Client: My minibinder covers a surface on the minor capsid protein from Lactiplantibacillus, where helices and loops present hydrophobic side chains flanked by acidic ones.

Target: MVASLQTTTDILESIYDAIKAFPAGLDPAIPFYASYPETGESMGLEHMAGEQIGSMDMLGNTERTLTYEITYKTQANGISVLNQFATYIASAFDELVSANDSYEINDKPTVTLPIYQGSDDNWNYFSIDINVNIITPY

Starting binder: SEEFEEAKEELKKWFKKLGSEYVLEKFESVVEKYRDSDELLEFMEEYVEEFEELEENGGSIIDFFKVLIKVLRELRKLEKKLSQ

Here is the predicted structure of the unmutated complex.
Amino acid sequence: MVASLQTTTDILESIYDAIKAFPAGLDPAIPFYASYPETGESMGLEHMAGEQIGSMDMLGNTERTLTYEITYKTQANGISVLNQFATYIASAFDELVSANDSYEINDKPTVTLPIYQGSDDNWNYFSIDINVNIITPY
Amino acid sequence: SEEFEEAKEELKKWFKKLGSEYVLEKFESVVEKYRDSDELLEFMEEYVEEFEELEENGGSIIDFFKVLIKVLRELRKLEKKLSQ
């Protein structure tokens, strides 16, 4: 059993909003999409498969862990930029607010260290994963 | 109302000071659509007060940013309620 599209999309928008809301202290605006990176240097945010389901109470409220991934496409080394994002999310992202009441945050999100994923046509791909722990109502 | 416009301009001042064009644009859109809403007035007054308290207490840039994210997400939630 997986979280609804409404839930997974709202969480994605919350992460996107958090990143877009804070322009200071990071490199000049790199295009940031709610999808896989586009043509040229860019970043993308996607919901990843592999939801982990925890406990369910007697009313059907279910604890879930969802994974989101930021991918950075660049011709350089993207680790430093993604480290800034990871540090920022870990430091500032205490709580996600559902815009549609589809979930509640159960615990603070965790973020992985940046990983080099590979290269394609002179483009290097780096990523971080964001793990979000939520309660979904029945 | 004059009270609504004052709260709006005070909160916009904070978004501009923090440099968040993204939040400012979203806020302006919601305010224009739901002008003089009592719920939106209460929202604006609450967050102006929260920003002012952070400033008075010497809050860090990260503290201000946390409030900014909260404002944006609560605004989206309020927008959905107002559209119903």

Consultant: The binder meets that surface mainly with helix 4, helped by helix 2 and a loop. All structures and binding effects here are computed, not measured. Each candidate is compared with the parent, the best design so far.

Client: What happens with the binder mutations R76K and K77D?

Consultant: Predicted affinity falls sharply, and the complex cannot be modelled reliably. In helix 4, R76 forms a salt bridge with target D17, and K77 with target D101. Aspartate at 77 would face a like charge, a plausible cause, though the mutations are not separated.

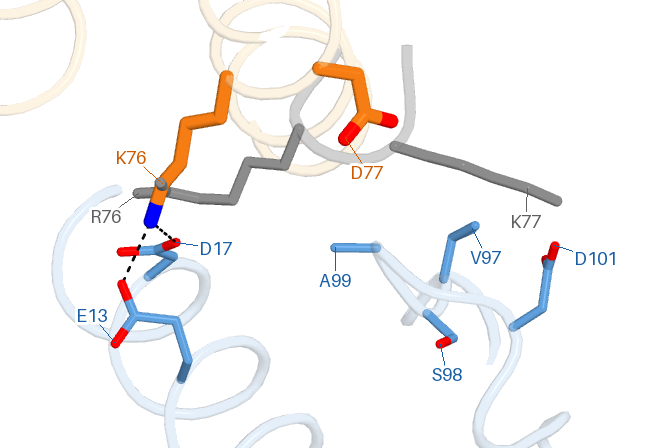
R76K and K77D near target D17 and D101, with old side chains gray, new ones orange and target residues blue. Throughout, dashed lines are the polar contacts of just the one model drawn; some don't hold up in repeat predictions, and the text doesn't count them.

Client: And S20N, I62V and K77G?

Consultant: A large predicted loss, with no dependable binding geometry. The parent's loop residue S20 hydrogen-bonds to the backbone of target A21, while I62 grazes target S91. Glycine at 77 removes the charge facing D101 and may loosen the helix.

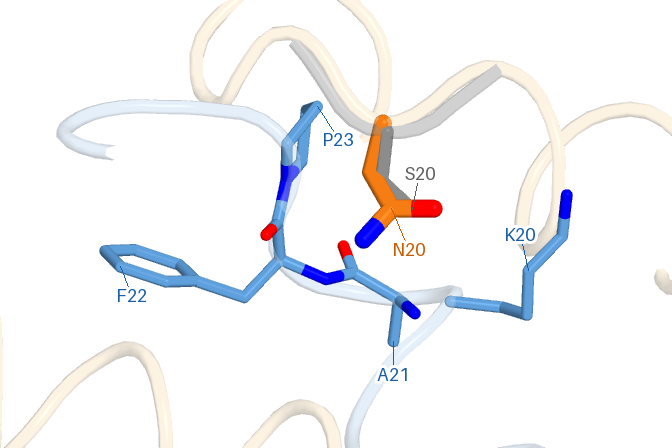
S20N, overlaid on the parent's pose, near target K20, A21 and F22.

Client: What about I62V with K77W?

Consultant: This is a far poorer predicted binder, of uncertain placement. Tryptophan might replace K77's contact with target A99, but cannot form its salt bridge. I62V may also contribute.

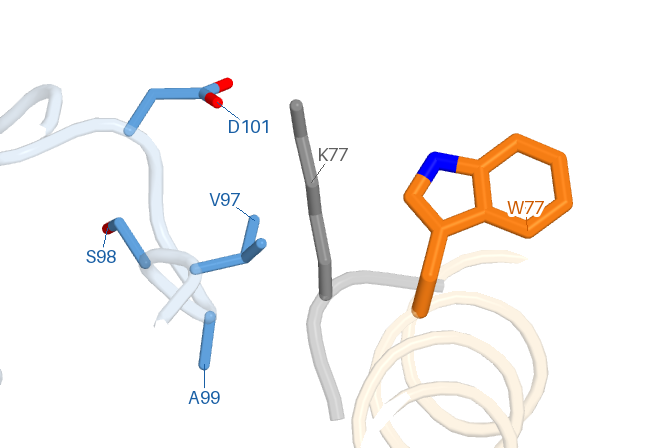
K77W beside target A99 and D101.

Client: L72R and K80G?

Consultant: They are predicted to diminish binding greatly, leaving no trustworthy pose. In helix 4, L72 lies against target D17 and K80 against target A99. Arginine might crowd the binder's R73 and R76, which already pair with D17, while glycine offers A99 no side chain.

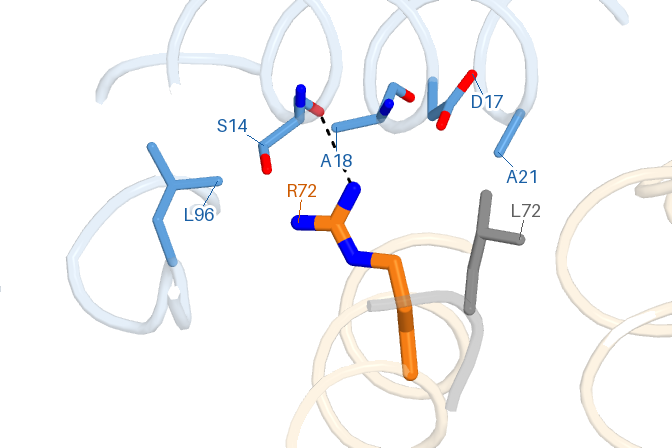
L72R near target D17, A18 and A21.

Client: How about R73K with K77D?

Consultant: Predicted affinity drops steeply, and the fit is unresolved. R73 bridges to target D10 and D17 and hydrogen-bonds to target S14 and the V97 backbone. Lysine keeps the charge but probably cannot span that network, and position 77 again turns acidic.

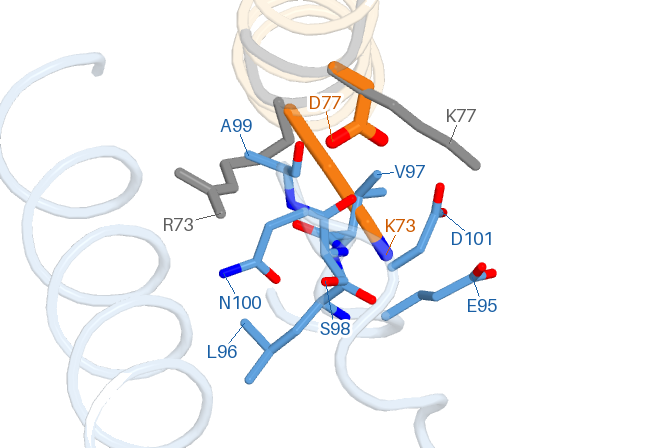
R73K and K77D, overlaid on the parent's pose, near target V97, A99 and D101.

Client: Suppose R73K comes with S20E and V23T?

Consultant: The predicted loss is again large, with no reliable pose. Besides altering R73's network, this changes both binder residues that meet target A21: the hydrogen-bonding S20 and the nonpolar V23 of helix 2. Any of the three could matter.

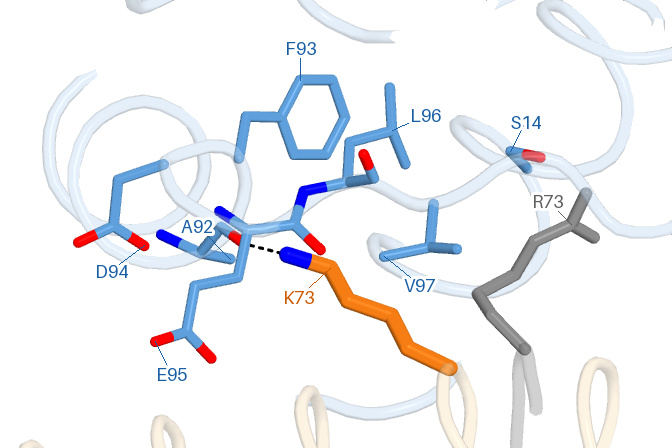
R73K near target S14, L96 and V97.

Client: K66Q, L72M and R76D?

Consultant: They make a much poorer predicted binder that finds no convincing fit. Glutamine gives up K66's salt bridge with target D94, and aspartate at 76 would likely repel target D17. The effect of methionine beside D17 is unclear.

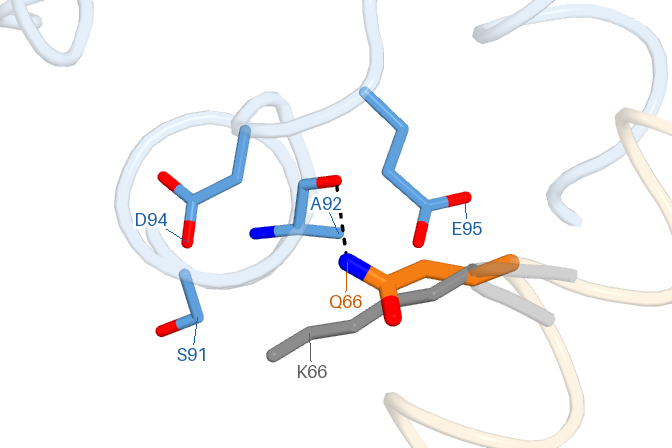
K66Q beside target A92 and D94.

Client: What do V23I and F65M do?

Consultant: Predicted affinity falls a long way, and the pose becomes doubtful. V23 rests on target A21, and F65 in helix 4 on target F22. Both replacements are hydrophobic, so shape may matter: isoleucine adds bulk, and methionine lacks the flat ring.

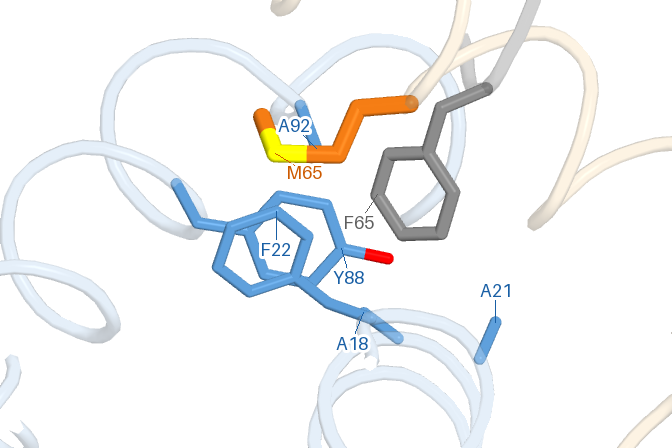
F65M near target F22, Y88 and A92.

Client: And V23A, S29K and I62F?

Consultant: This is a poorer predicted binder. Phenylalanine at 62 reaches target Y88, but alanine at 23 loses target A21, and R73's packing shifts from target D17 to L96. Position 29 stays off the interface. The lost contacts may outweigh the new ones.

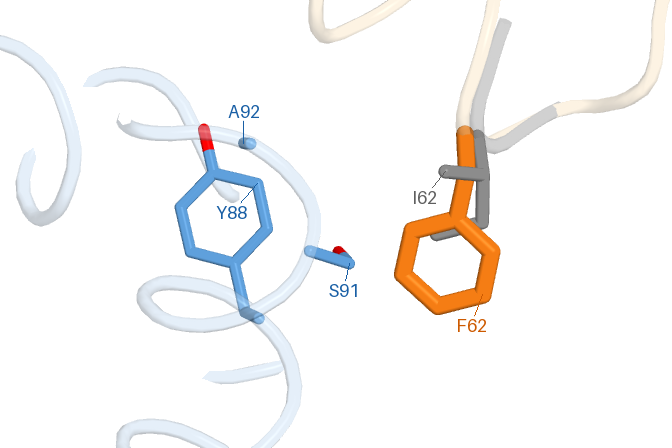
I62F beside target Y88, S91 and A92.

Client: What about E21D and V31A?

Consultant: Predicted affinity rises sharply, and this candidate becomes the parent. Neither helix 2 position holds a lasting contact with the target, before or after. Elsewhere, I62 settles against target S91 and R73 gains a salt bridge with target E13. The binder may seat differently, but the contacts do not reveal how either mutation helps.

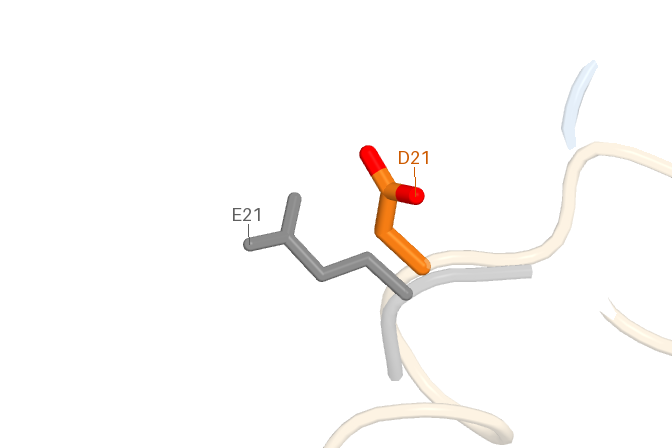
E21D, with no target residue close enough to be drawn.

Client: K26Q, F27L and I62Y?

Consultant: A clear predicted gain, so all three carry into the new parent. Positions 26 and 27, in helix 2, remain off the interface. Y62 keeps target S91 and adds T87, although R73's bridge to E13 disappears. The larger ring may cover this edge better, but the earlier phenylalanine came in a poorer candidate, and tyrosine is not isolated here.

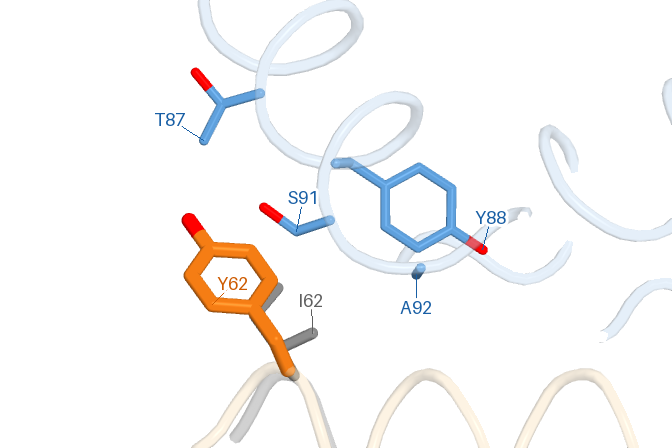
I62Y beside target T87, Y88 and S91.

Client: How do Y22L and K66N fare?

Consultant: They are predicted to diminish binding severely, with no credible pose. Y22, in helix 2, hydrogen-bonds to target D17 and leans on target K20. Leucine has no hydroxyl for that bond, and asparagine lacks K66's charge opposite target D94.

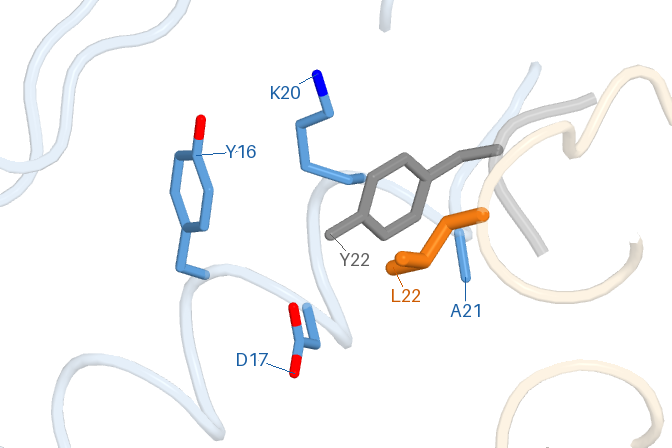
Y22L near target D17 and K20.

Client: Y22V, R76K and K80Y?

Consultant: Another large predicted loss, with the placement uncertain. Valine also lacks Y22's hydroxyl and reach, which may explain it. Lysine at 76 retains a charge for target D17, while tyrosine changes the side chain resting on target A99.

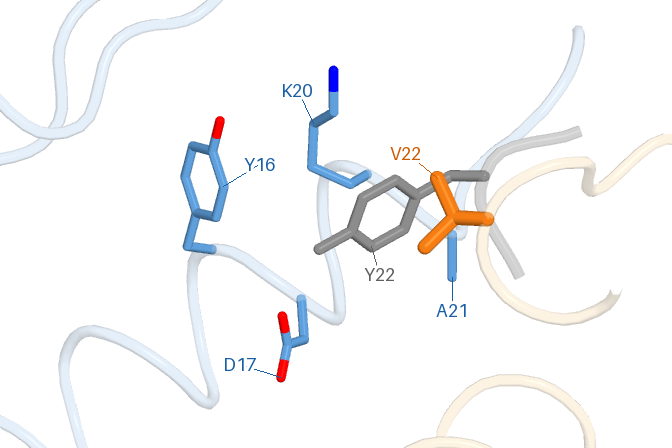
Y22V near target Y16, D17 and K20.

Client: What if R76K comes with E74Y and K80R?

Consultant: Predicted affinity is essentially unchanged, so the parent stays. K76 keeps the salt bridge with target D17. Y74 lies against target V97, which glutamate only brushes, and R80 adds target N100 to A99. The extra contact brings no evident net benefit.

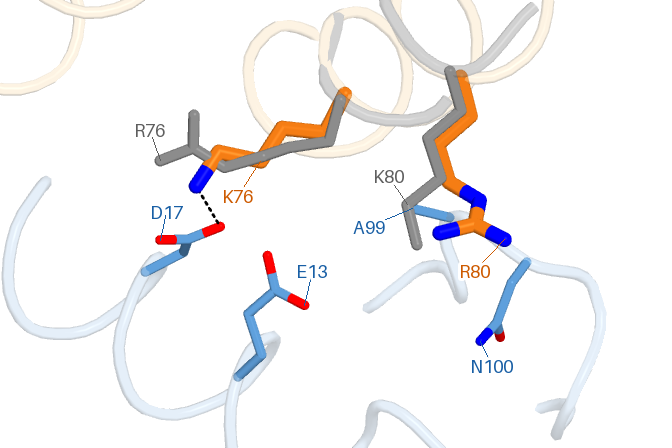
R76K and K80R near target D17, A99 and N100.

Client: And L68A with I69R?

Consultant: That is a far poorer predicted binder, lacking a reliable fit. In helix 4, L68 touches target P23, and I69 nestles among target A18, Y88, A92 and F93. Alanine shortens one contact, and arginine would put a charge in a hydrophobic patch, which is probably costly.

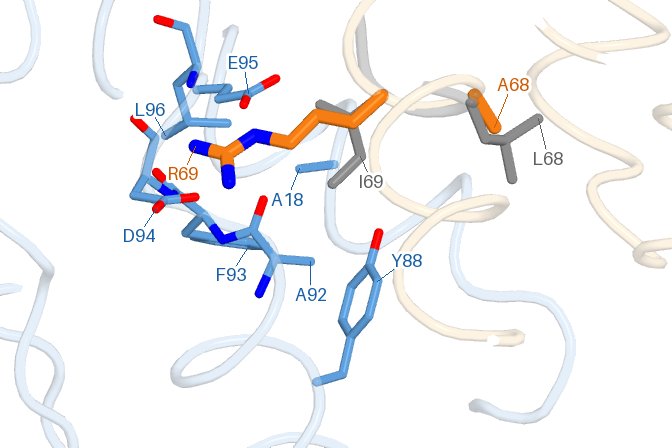
I69R and L68A, overlaid on the parent's pose, near target A18, Y88, A92 and F93.

Client: L72I and R76K?

Consultant: Predicted binding holds about level, and the parent is kept. I72 lies against target D17 as leucine does, and K76 preserves the salt bridge. Lysine seems adequate here, which points to its companion mutations in the earlier losses.

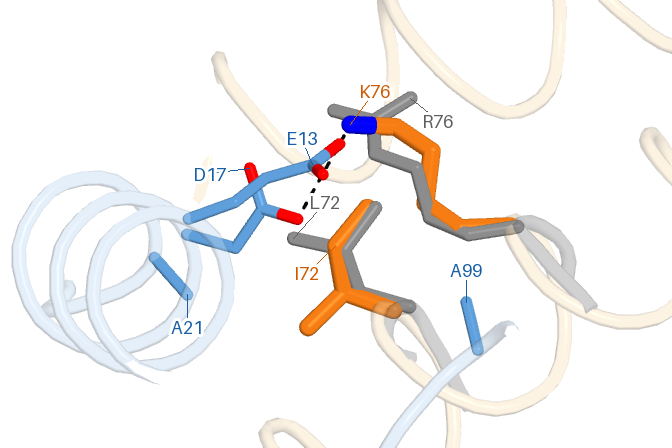
R76K and L72I near target E13, D17 and A21.

Client: What about E2M, V23A and E32K?

Consultant: Predicted affinity falls heavily. Positions 2 and 32, in helices 1 and 2, stay off the interface. Alanine at 23 again loses target A21, and L72 slips off target D17. The repeat suggests valine's size matters, though the other mutations could act through the fold.

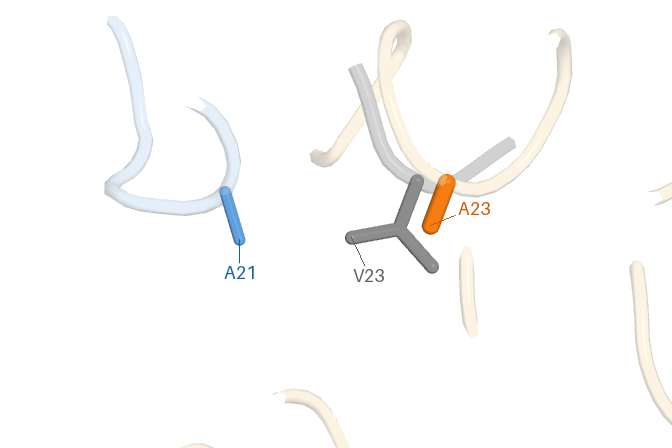
V23A beside target A21.

Client: F65T and K77S?

Consultant: The predicted loss is large. T65 keeps phenylalanine's contacts with target F22, P23 and Y88 and adds A92, but I69 loses Y88. S77 only skims target A99 and has no bridge to D101. The missing charge, the smaller side chain at 65, or both could be responsible.

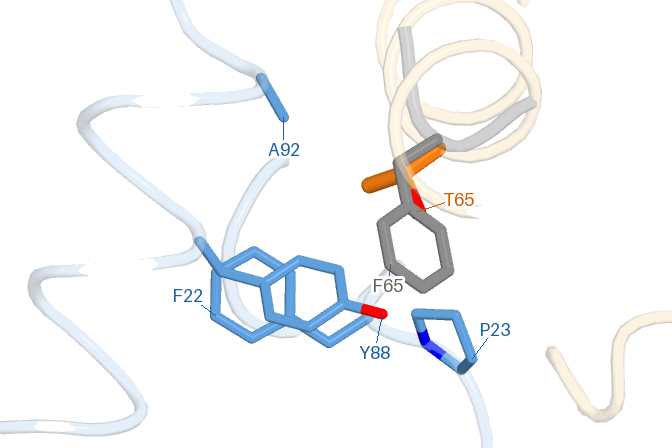
F65T near target F22, P23, Y88 and A92.

Client: And L18Q, F65E and K66R?

Consultant: They are predicted to diminish binding greatly, and no dependable pose emerges. Glutamate replaces F65's ring with a charge against target F22, P23 and Y88, the likeliest problem. L18, in helix 1, only grazes P23, and arginine at 66 keeps a positive charge for target D94.

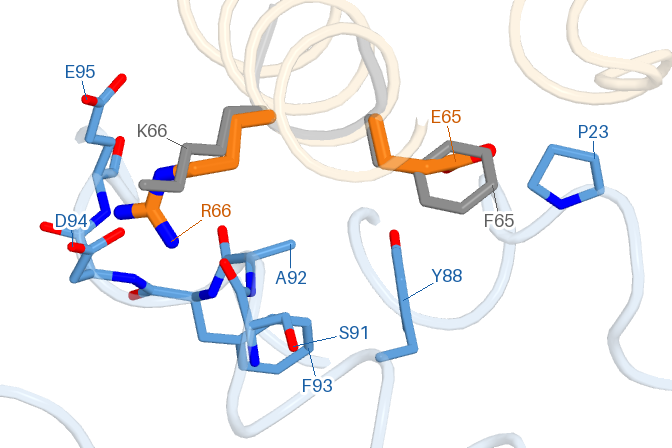
F65E and K66R, overlaid on the parent's pose, near target P23, Y88 and D94.

Client: Which design comes out best overall?

Consultant: The one carrying E21D, K26Q, F27L, V31A and I62Y. It is a far better predicted binder than the start, with a confidently modelled interface.

Final binder: SEEFEEAKEELKKWFKKLGSDYVLEQLESVAEKYRDSDELLEFMEEYVEEFEELEENGGSIYDFFKVLIKVLRELRKLEKKLSQ

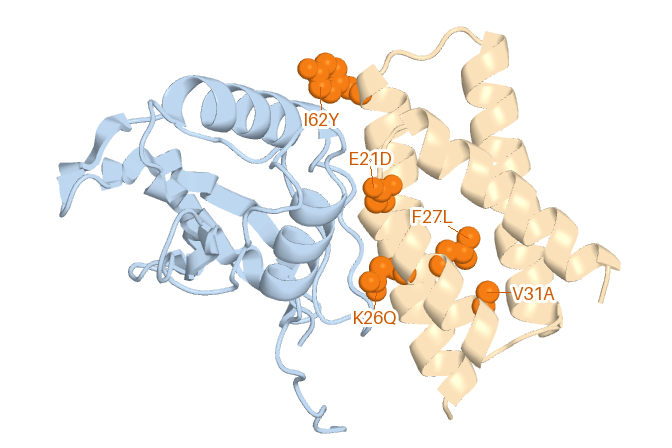
The final complex, with the target pale blue, the binder pale orange and side chains that differ from the start as orange spheres.

Client: So what does this target want from a binder?

Consultant: The predictions favor a hydrophobic center flanked by positive charges, although mutations always come in groups, so individual preferences are inferred. In the center, binder F65, L68 and I69 cover target A18, F22, P23, Y88, A92 and F93, with Y62 reaching T87 and S91. Around it, binder K66 pairs with D94, R73 with D10 and D17, R76 with D17, and K77 with D101. Arginine is favored at 73, while 76 accepts lysine, 72 isoleucine and 80 arginine. Alongside, the predictions favor serine at 20 and valine at 23 against target A21, and tyrosine at 22 for its hydrogen bond to D17.

They disfavor charges in the hydrophobic center, neutral or acidic replacements at 66 and 77, an acid at 76, and shrinking 22 or 23. Helix 2 positions outside the interface deserve attention too, since the largest predicted gain arises there.